Client: How does an antibody grip a surface where greasy side chains lie among charges and exposed backbone groups? My target is a nuclear transport factor 2 family protein from Streptococcus.

Target sequence: MDTRTLAESYFTAVNRGGWEDFVAENFDYGMCDSQEIRRGRDVYLQGAGQFYALSQHLEVKKLLVDGREVVALNRYRLQSPQGNQLELDVAEFLKFDESDKLIASNIYFDTHRFQEFMQGK

Starting antibody Fv: VH: QVQLVQSGAEVKKPGSSVKVSCKASGYTYDNVLFSWVRQAPGQGLEYLGIILLKDLSTNYNEKFKGRVTITADKSTSTAYMELSSLRSEDTAVYYCARHELVTSDDGDDLFVWGQGTMVTVSS VL: DVVMTQSPLSLPVTLGQPASISCRSSQSLDSFFFNTLLYWFQQRPGQSPRRLIYEVSNRFSGVPDRFSGSGSGTDFTLKISRVEAEDVGVYYCMQILYLNLTFGQGTKLEIK

Folding the sequences together gives this model.
């Protein structure tokens, strides 16, 4: 599957369910200005799964593809457990392996807006 | 405040099945999980499985694979756990718990136990 | 699966003295943005589990301030500053990572 179609399929699965099946056992997960890369499928499932649980809808605004690497600008409509809402743009740097599995994700977003949303401000 | 009410005690014969219900009262929110945990007499707490209410995704403790099924009815905020092929060692108190995948505030509703359901498996 | 290991498994304590219970996970429970879902429960003899601590260090309503939780990464601690007779029971740590939930083995606290 070409990389653009593969990335689109992944984000469709984020909205519809089944995104977990795209994730490889070996996985590098990072974010923002963190000096730490976390490794392993379960680490990504935990972090991404917690974030996706807040998502009512993900819109892919832009995809850039270079080989098996993708940069997506995604707009998430988030809802907190308290019912607060936020539209948050997230830049997602993804890499797929030759078996069409996701093996890396590094994400960037406005952490201040997100934290205020989580605190109900 | 969220409260969980479980179905009543059951006495079952080996080889049969039991289905325990767990109804949540109060506010309904899609990002909640229902977990099932049991405790045999004199034993510790043992996880059985979990369901995410939003999309009904489940995960089960491998020890119980093929014997446990967890379902939920979003319209009634009720979760169900069915355990089949019962054995005497399945005699336990079965608890449900409601909790959130992402915590939102500092309230007592972040994790709530049900009152427990005694299931006795005897010849 | 994440393995939660408690120590000690049996904890005799003199009334009025402090007690400390350790809980260690087989992998980090840290999150980039979300609070660590590490809980403590108390089970008195013959009773259902009672909620004590959520998200490492926060007390549930009605939990006395002599109970405190701390830790990060893989190492977590429940402390009782001055043990009272009503504190007898079994204490469990529990973690949630995505759709996985795991208990420690329990620590039986007794007055000696």
């Amino acid at each position: 599957m070409d990389t653009r179609t593969l990335a689109e399929s992944y984000f469709t699965a984020v909205n519809r369910g089944g995104w977990e099946d795209f994730v490889a056992e070996n996985f590098d997960y990072g974010m923002c200005d963190s000096q730490e890369i976390r490794r392993g499928r379960d680490v990504y499932l935990q972090g991404a799964g917690q974030f996706y649980a807040l998502s009512q809808h993900l819109e892919v605004k832009k995809l850039l593809v270079d080989g098996r690497e993708v940069v997506a600008l995604n707009r998430y409509r988030l809802q907190s457990p308290q019912g607060n809402q936020l539209e948050l743009d997230v830049a997602e740097f993804l890499k797929f392996d030759e078996s069409d599995k996701l093996i890396a994700s590094n994400i960037y977003f406005d952490t201040h807006r997100f934290q205020e949303f989580m605190q109900g401000k | 405040q969220v409260q969980l009410v479980q179905s009543g005690a059951e006495v079952k014969k080996p080889g049969s099945s039991v289905k325990v219900s767990c109804k949540a009262s109060g506010y309904t929110y899609d990002n909640v999980l229902f977990s099932w945990v049991r405790q045999a007499p004199g034993q510790g707490l043992e996880y059985l499985g979990i369901i995410l209410l939003k999309d009904l995704s489940t995960n089960y403790n491998e020890k119980f694979k093929g014997r446990v099924t967890i379902t939920a009815d979003k319209s009634t905020s009720t979760a169900y756990m069915e355990l089949s092929s019962l054995r005497s060692e399945d005699t336990a108190v079965y608890y449900c718990a409601r909790h959130e995948l992402v915590t939102s505030d500092d309230g007592d509703d972040l994790f709530v136990w049900g009152q427990g359901t005694m299931v006795t498996v005897s010849s | 699966d994440v393995v939660m290991t408690q120590s000690p498994l049996s904890l005799p304590v003199t009334l009025g003295q402090p007690a400390s219970i350790s809980c260690r996970s087989s992998q980090s429970l840290d999150s980039f943005f979300f609070n660590t879902l590490l809980y403590w429960f108390q089970q008195r003899p013959g009773q259902s589990p009672r909620r004590l601590i959520y998200e490492v260090s926060n007390r549930f309503s009605g939990v006395p301030d002599r109970f405190s939780g701390s830790g990060s990464g893989t190492d977590f601690t429940l402390k009782i500053s001055r043990v009272e007779a009503e504190d007898v029971g079994v204490y469990y740590c529990m973690q949630i990572l995505y759709l996985n939930l795991t208990f420690g083995q329990g620590t039986k606290l007794e007055i000696k």

Consultant: It has to cover the nonpolar patches while leaving polar groups with partners or access to water. Every structure and binding change here is a computational prediction, not an observation. H: and L: mark the antibody's heavy and light chains, target residues have no prefix, and numbering is sequential along each chain.

Client: Trial 1 is H:D55Y, in CDR-H2. How does it fare?

Consultant: It comes out ahead of the start in the prediction and becomes the running best. The aspartate has no lasting contact, whereas tyrosine hydrogen-bonds to the V14 backbone and lies against V14, R16, G17 and W19. A broad ring with a polar tip probably suits this mix of backbone and side-chain surface.

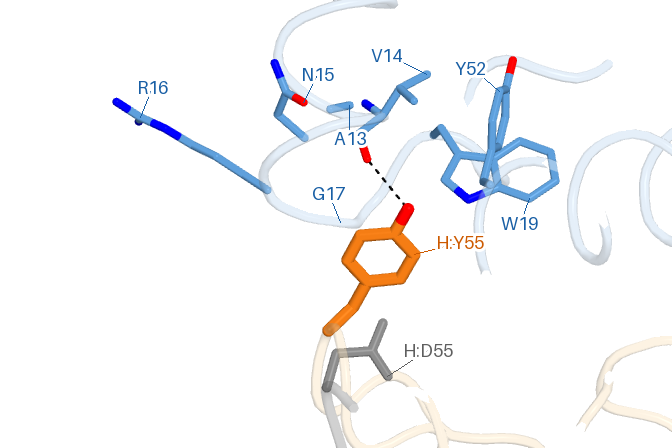
H:D55Y near V14, R16, G17 and W19, with the old side chain gray, the new one orange and target residues blue. Each close-up shows one of several predicted models, with close polar atoms joined by dashes; the text goes by what most predictions agree on, which may be fewer bonds.

Client: What about trial 2, pairing H:Y29N in CDR-H1 with H:L101R in CDR-H3?

Consultant: The pair is far inferior by the score and is dropped. H:N29 loses the tyrosine's hydrogen bond to the A53 backbone and its packing on S80 and P81. H:R101 keeps the leucine's contacts with Q50 and A53 and adds a bond to the G49 backbone. Elsewhere, H:K54 and H:Y55 lose hydrogen bonds, and H:Y55 leaves W19. Neither swap can be blamed alone.

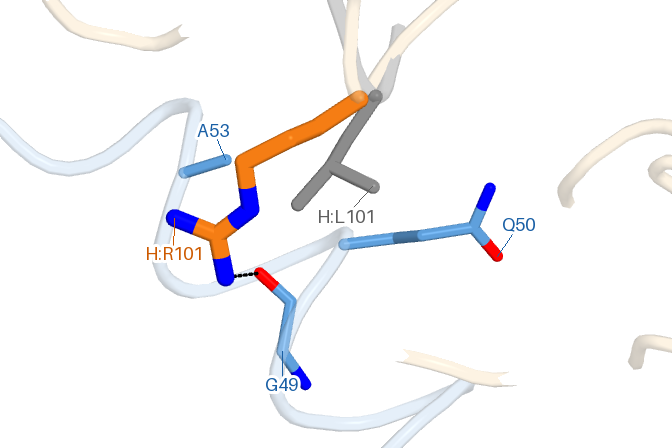
H:L101R beside G49, Q50 and A53.

Client: Trial 3 makes the swap L:S31N in CDR-L1.

Consultant: It is predicted to be strongly deleterious, so serine stays. Serine only grazes R38, Q46 and Q50, and the asparagine variant cannot be placed reliably on the target. The contacts leave the cause unexplained.

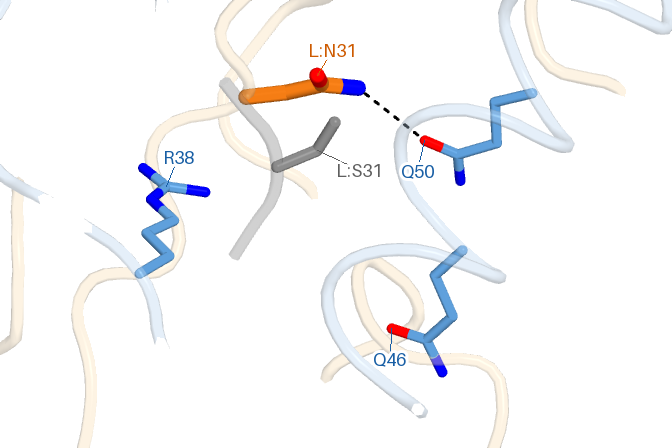
L:S31N with R38, Q46 and Q50.

Client: And H:V102F, in CDR-H3, for trial 4?

Consultant: That comes out far behind the running best in the prediction. Valine nestles against Q50, L54 and M118; phenylalanine keeps these and adds P81. However, H:Y29 loses P81, while H:Y55 leaves W19 and shifts its hydrogen bond from V14 to N15. The extra bulk may displace neighboring loops, and valine is retained.

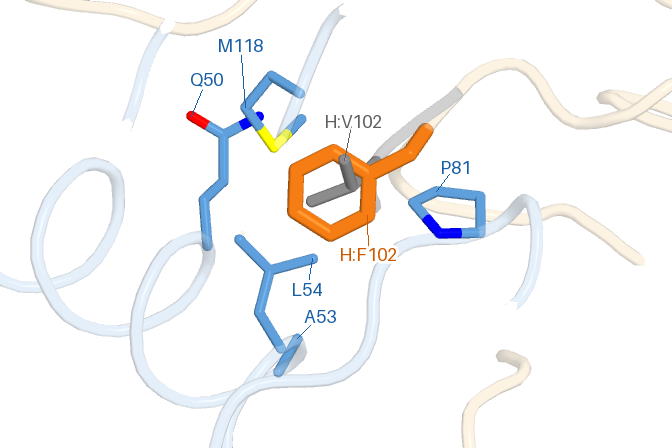
H:V102F among Q50, L54, P81 and M118.

Client: What does H:Y29F do in trial 5?

Consultant: It is predicted to be neutral and is not kept. Without the hydroxyl, the A53 backbone bond goes, and the ring leaves S80 and P81 to brush Q79. The backbone bond from L:D30 to R38 also disappears. These contacts appear dispensable.

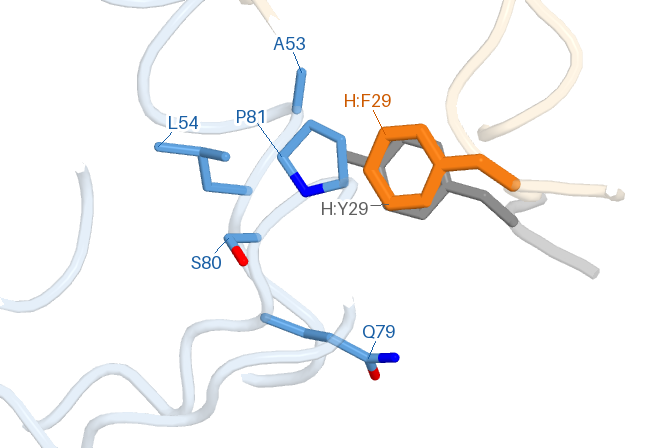
H:Y29F near A53, Q79, S80 and P81.

Client: Trial 6 puts H:S104Y into CDR-H3.

Consultant: The score is about level, so serine remains. Serine touches Q82, while tyrosine spreads over L54, S80, P81, F117 and M118. The wider contact brings no predicted gain, for reasons the contacts don't reveal.

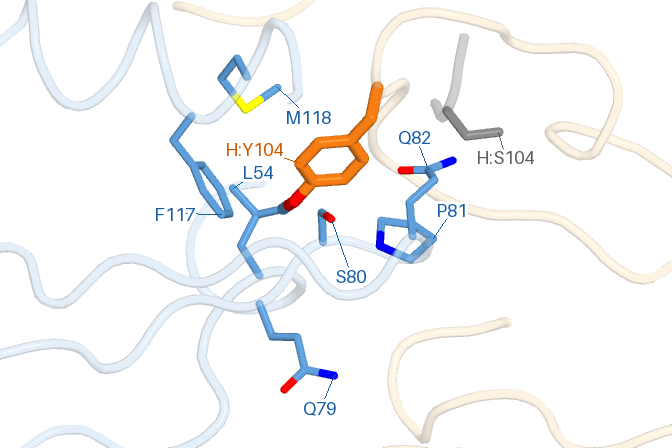
H:S104Y with L54, P81, Q82, F117 and M118.

Client: Trial 7 combines H:Y29N with L:Y98N in CDR-L3. What happens?

Consultant: The prediction puts it far behind, and neither swap is carried forward. In the running best, L:Y98 rests on W19, E20, L45 and G49 and hydrogen-bonds to E20, while H:Y29 meets A53, S80 and P81. The variant has no trustworthy modelled placement, so its contacts are unknown. Losing the light-chain ring is a plausible cause, but H:Y29N occurs in both poorly scoring pairs and may contribute.

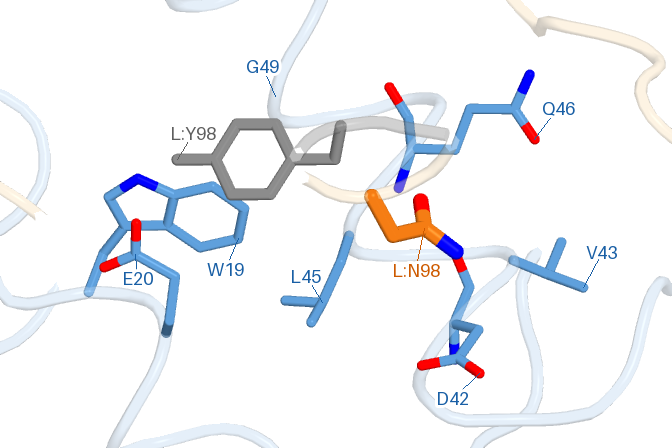
L:Y98N, overlaid on the earlier design's pose, near W19, E20, L45 and G49.

Client: How about H:Y29M in trial 8?

Consultant: It roughly ties with the running best in the prediction, and tyrosine stays. Methionine gives up the A53 bond and S80 contact and only skims P81; H:N31 also loses its bond to A53. Position H:29 apparently doesn't require a ring.

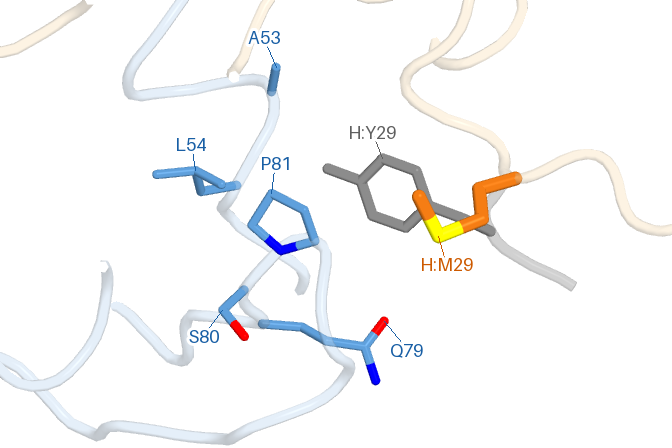
H:Y29M beside A53, S80 and P81.

Client: Trial 9 is H:N31G, also in CDR-H1.

Consultant: This swap is superior by the score and joins H:D55Y in the running best. Asparagine sits against A53 and bonds to its backbone, whereas glycine hardly reaches it. Meanwhile H:E100 gains contact with P81, and H:S104 a hydrogen bond to Q82. Removing the side chain may let CDR-H3 settle more comfortably.

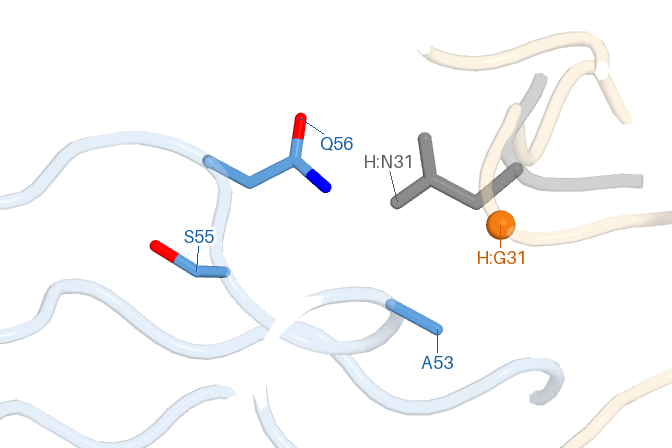
H:N31G near A53, S55 and Q56.

Client: What comes of trial 10, with L:L29F in CDR-L1 and L:L99K in CDR-L3?

Consultant: Together they are predicted to be beneficial, and both enter the running best. Neither leucine holds a steady contact. Now L:F29 leans on D42 and V43, and L:K99 forms a salt bridge with E20. Added surface and charge pairing seem to outweigh the lost hydrogen bonds from H:S104 to Q82 and L:S31 to Q50, and the lost contact of L:L97 with Q46. Each swap's share is unknown.

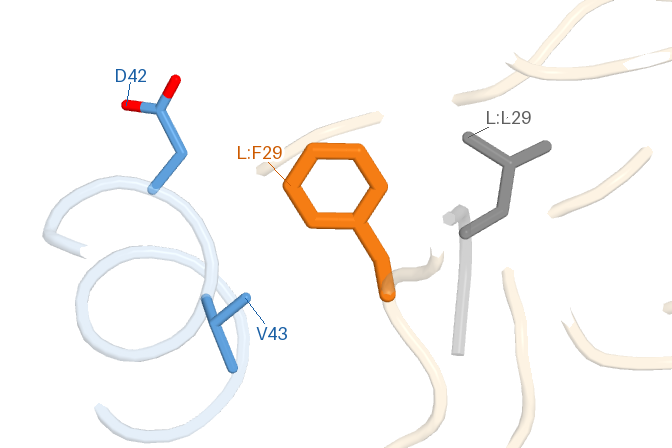
L:L29F beside D42 and V43.

Client: Trial 11 tries L:F32D in CDR-L1.

Consultant: The prediction is essentially unchanged, and the swap is not adopted. Phenylalanine covers the target's Y29, G30, M31, S34 and R38, while aspartate makes no persistent contact. L:Q27 picks up V43 and a bond to the R39 backbone, which may compensate.

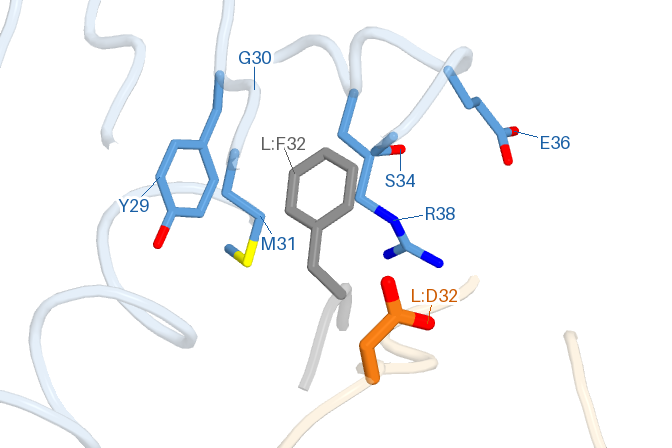
L:F32D with the target's Y29, G30, M31, S34 and R38.

Client: And trial 12, H:Y55L?

Consultant: Leucine is inferior by the score, so tyrosine stays. It keeps R16 but loses G17, W19 and the V14 backbone bond. A new bond from H:K54 to the A53 backbone doesn't make up the difference. Hydrophobicity alone seems insufficient here.

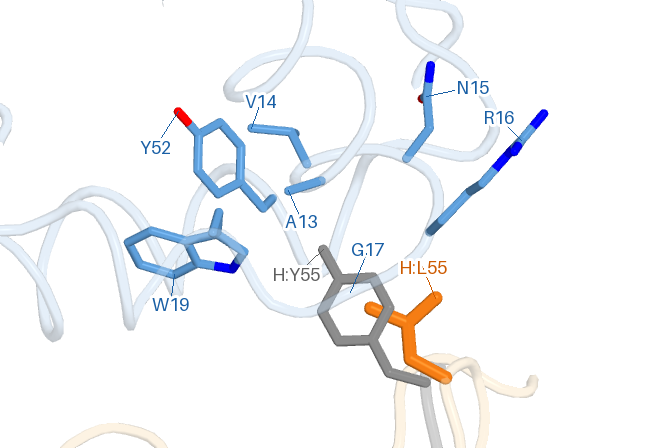
H:Y55L near V14, R16, G17 and W19.

Client: What does H:Y55G give in trial 13?

Consultant: It comes out behind in the prediction and is set aside. Of the tyrosine's contacts, only a faint touch on R16 survives. H:K54 gains a bond to the Y52 backbone, but L:F32 slips off the target's Y29, G30 and R38. Like aspartate and leucine, glycine presumably cannot replace the ring and hydroxyl.

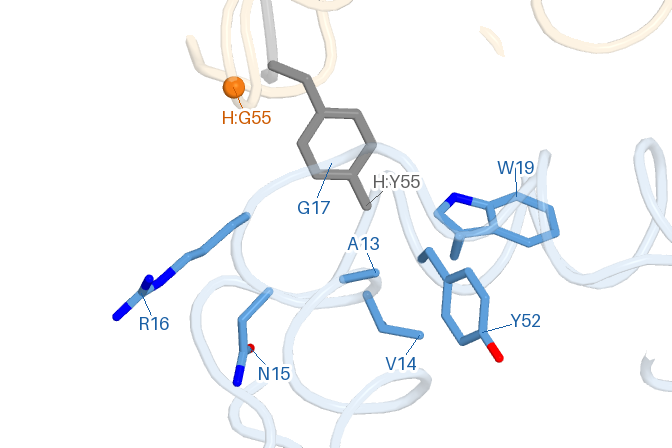
H:Y55G with V14, R16, G17 and W19.

Client: Trial 14 is L:F32H.

Consultant: Its predicted effect is neutral, leaving the running best as it is. Histidine holds none of the phenylalanine's contacts, and L:Q27 again bonds to the R39 backbone. As with aspartate, the lost packing seems either minor or offset.

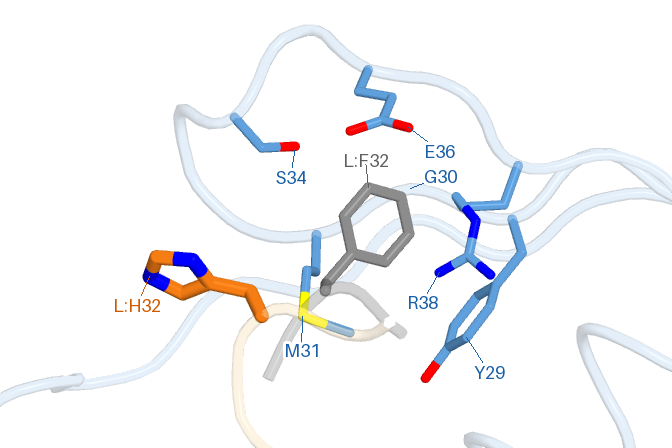
L:F32H near the target's Y29, M31, S34 and R38.

Client: Which design is best overall?

Consultant: The one from trial 10, carrying H:N31G, H:D55Y, L:L29F and L:L99K. It comes out far ahead of the start in the prediction, with a confidently modelled interface.

Final design: VH: QVQLVQSGAEVKKPGSSVKVSCKASGYTYDGVLFSWVRQAPGQGLEYLGIILLKYLSTNYNEKFKGRVTITADKSTSTAYMELSSLRSEDTAVYYCARHELVTSDDGDDLFVWGQGTMVTVSS VL: DVVMTQSPLSLPVTLGQPASISCRSSQSFDSFFFNTLLYWFQQRPGQSPRRLIYEVSNRFSGVPDRFSGSGSGTDFTLKISRVEAEDVGVYYCMQILYKNLTFGQGTKLEIK

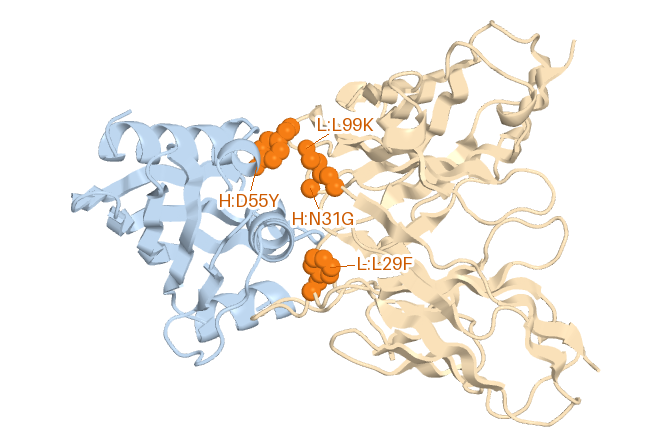
The whole final complex, with the target pale blue, the binder pale orange and side chains that differ from the start as orange spheres.

Client: So what does this target want from a binder?

Consultant: The predictions favor tyrosine at H:55, reaching the V14 backbone and W19, over aspartate, leucine or glycine. They prefer glycine to asparagine at H:31, and compact valine to phenylalanine at H:102, against L54 and M118. They also favor phenylalanine at L:29 together with lysine at L:99, opposite E20.

In the model, L:Y98 spans W19, E20 and L45, though it is never changed alone. L:F33 and L:F34 cover the nonpolar patch of M31, F51, L54 and F114, but no trial tests them. Some latitude exists at H:29, H:104 and L:32, where contacts come and go with little predicted effect. The predictions argue against asparagine at L:31, and against H:Y29N combined with either H:L101R or L:Y98N.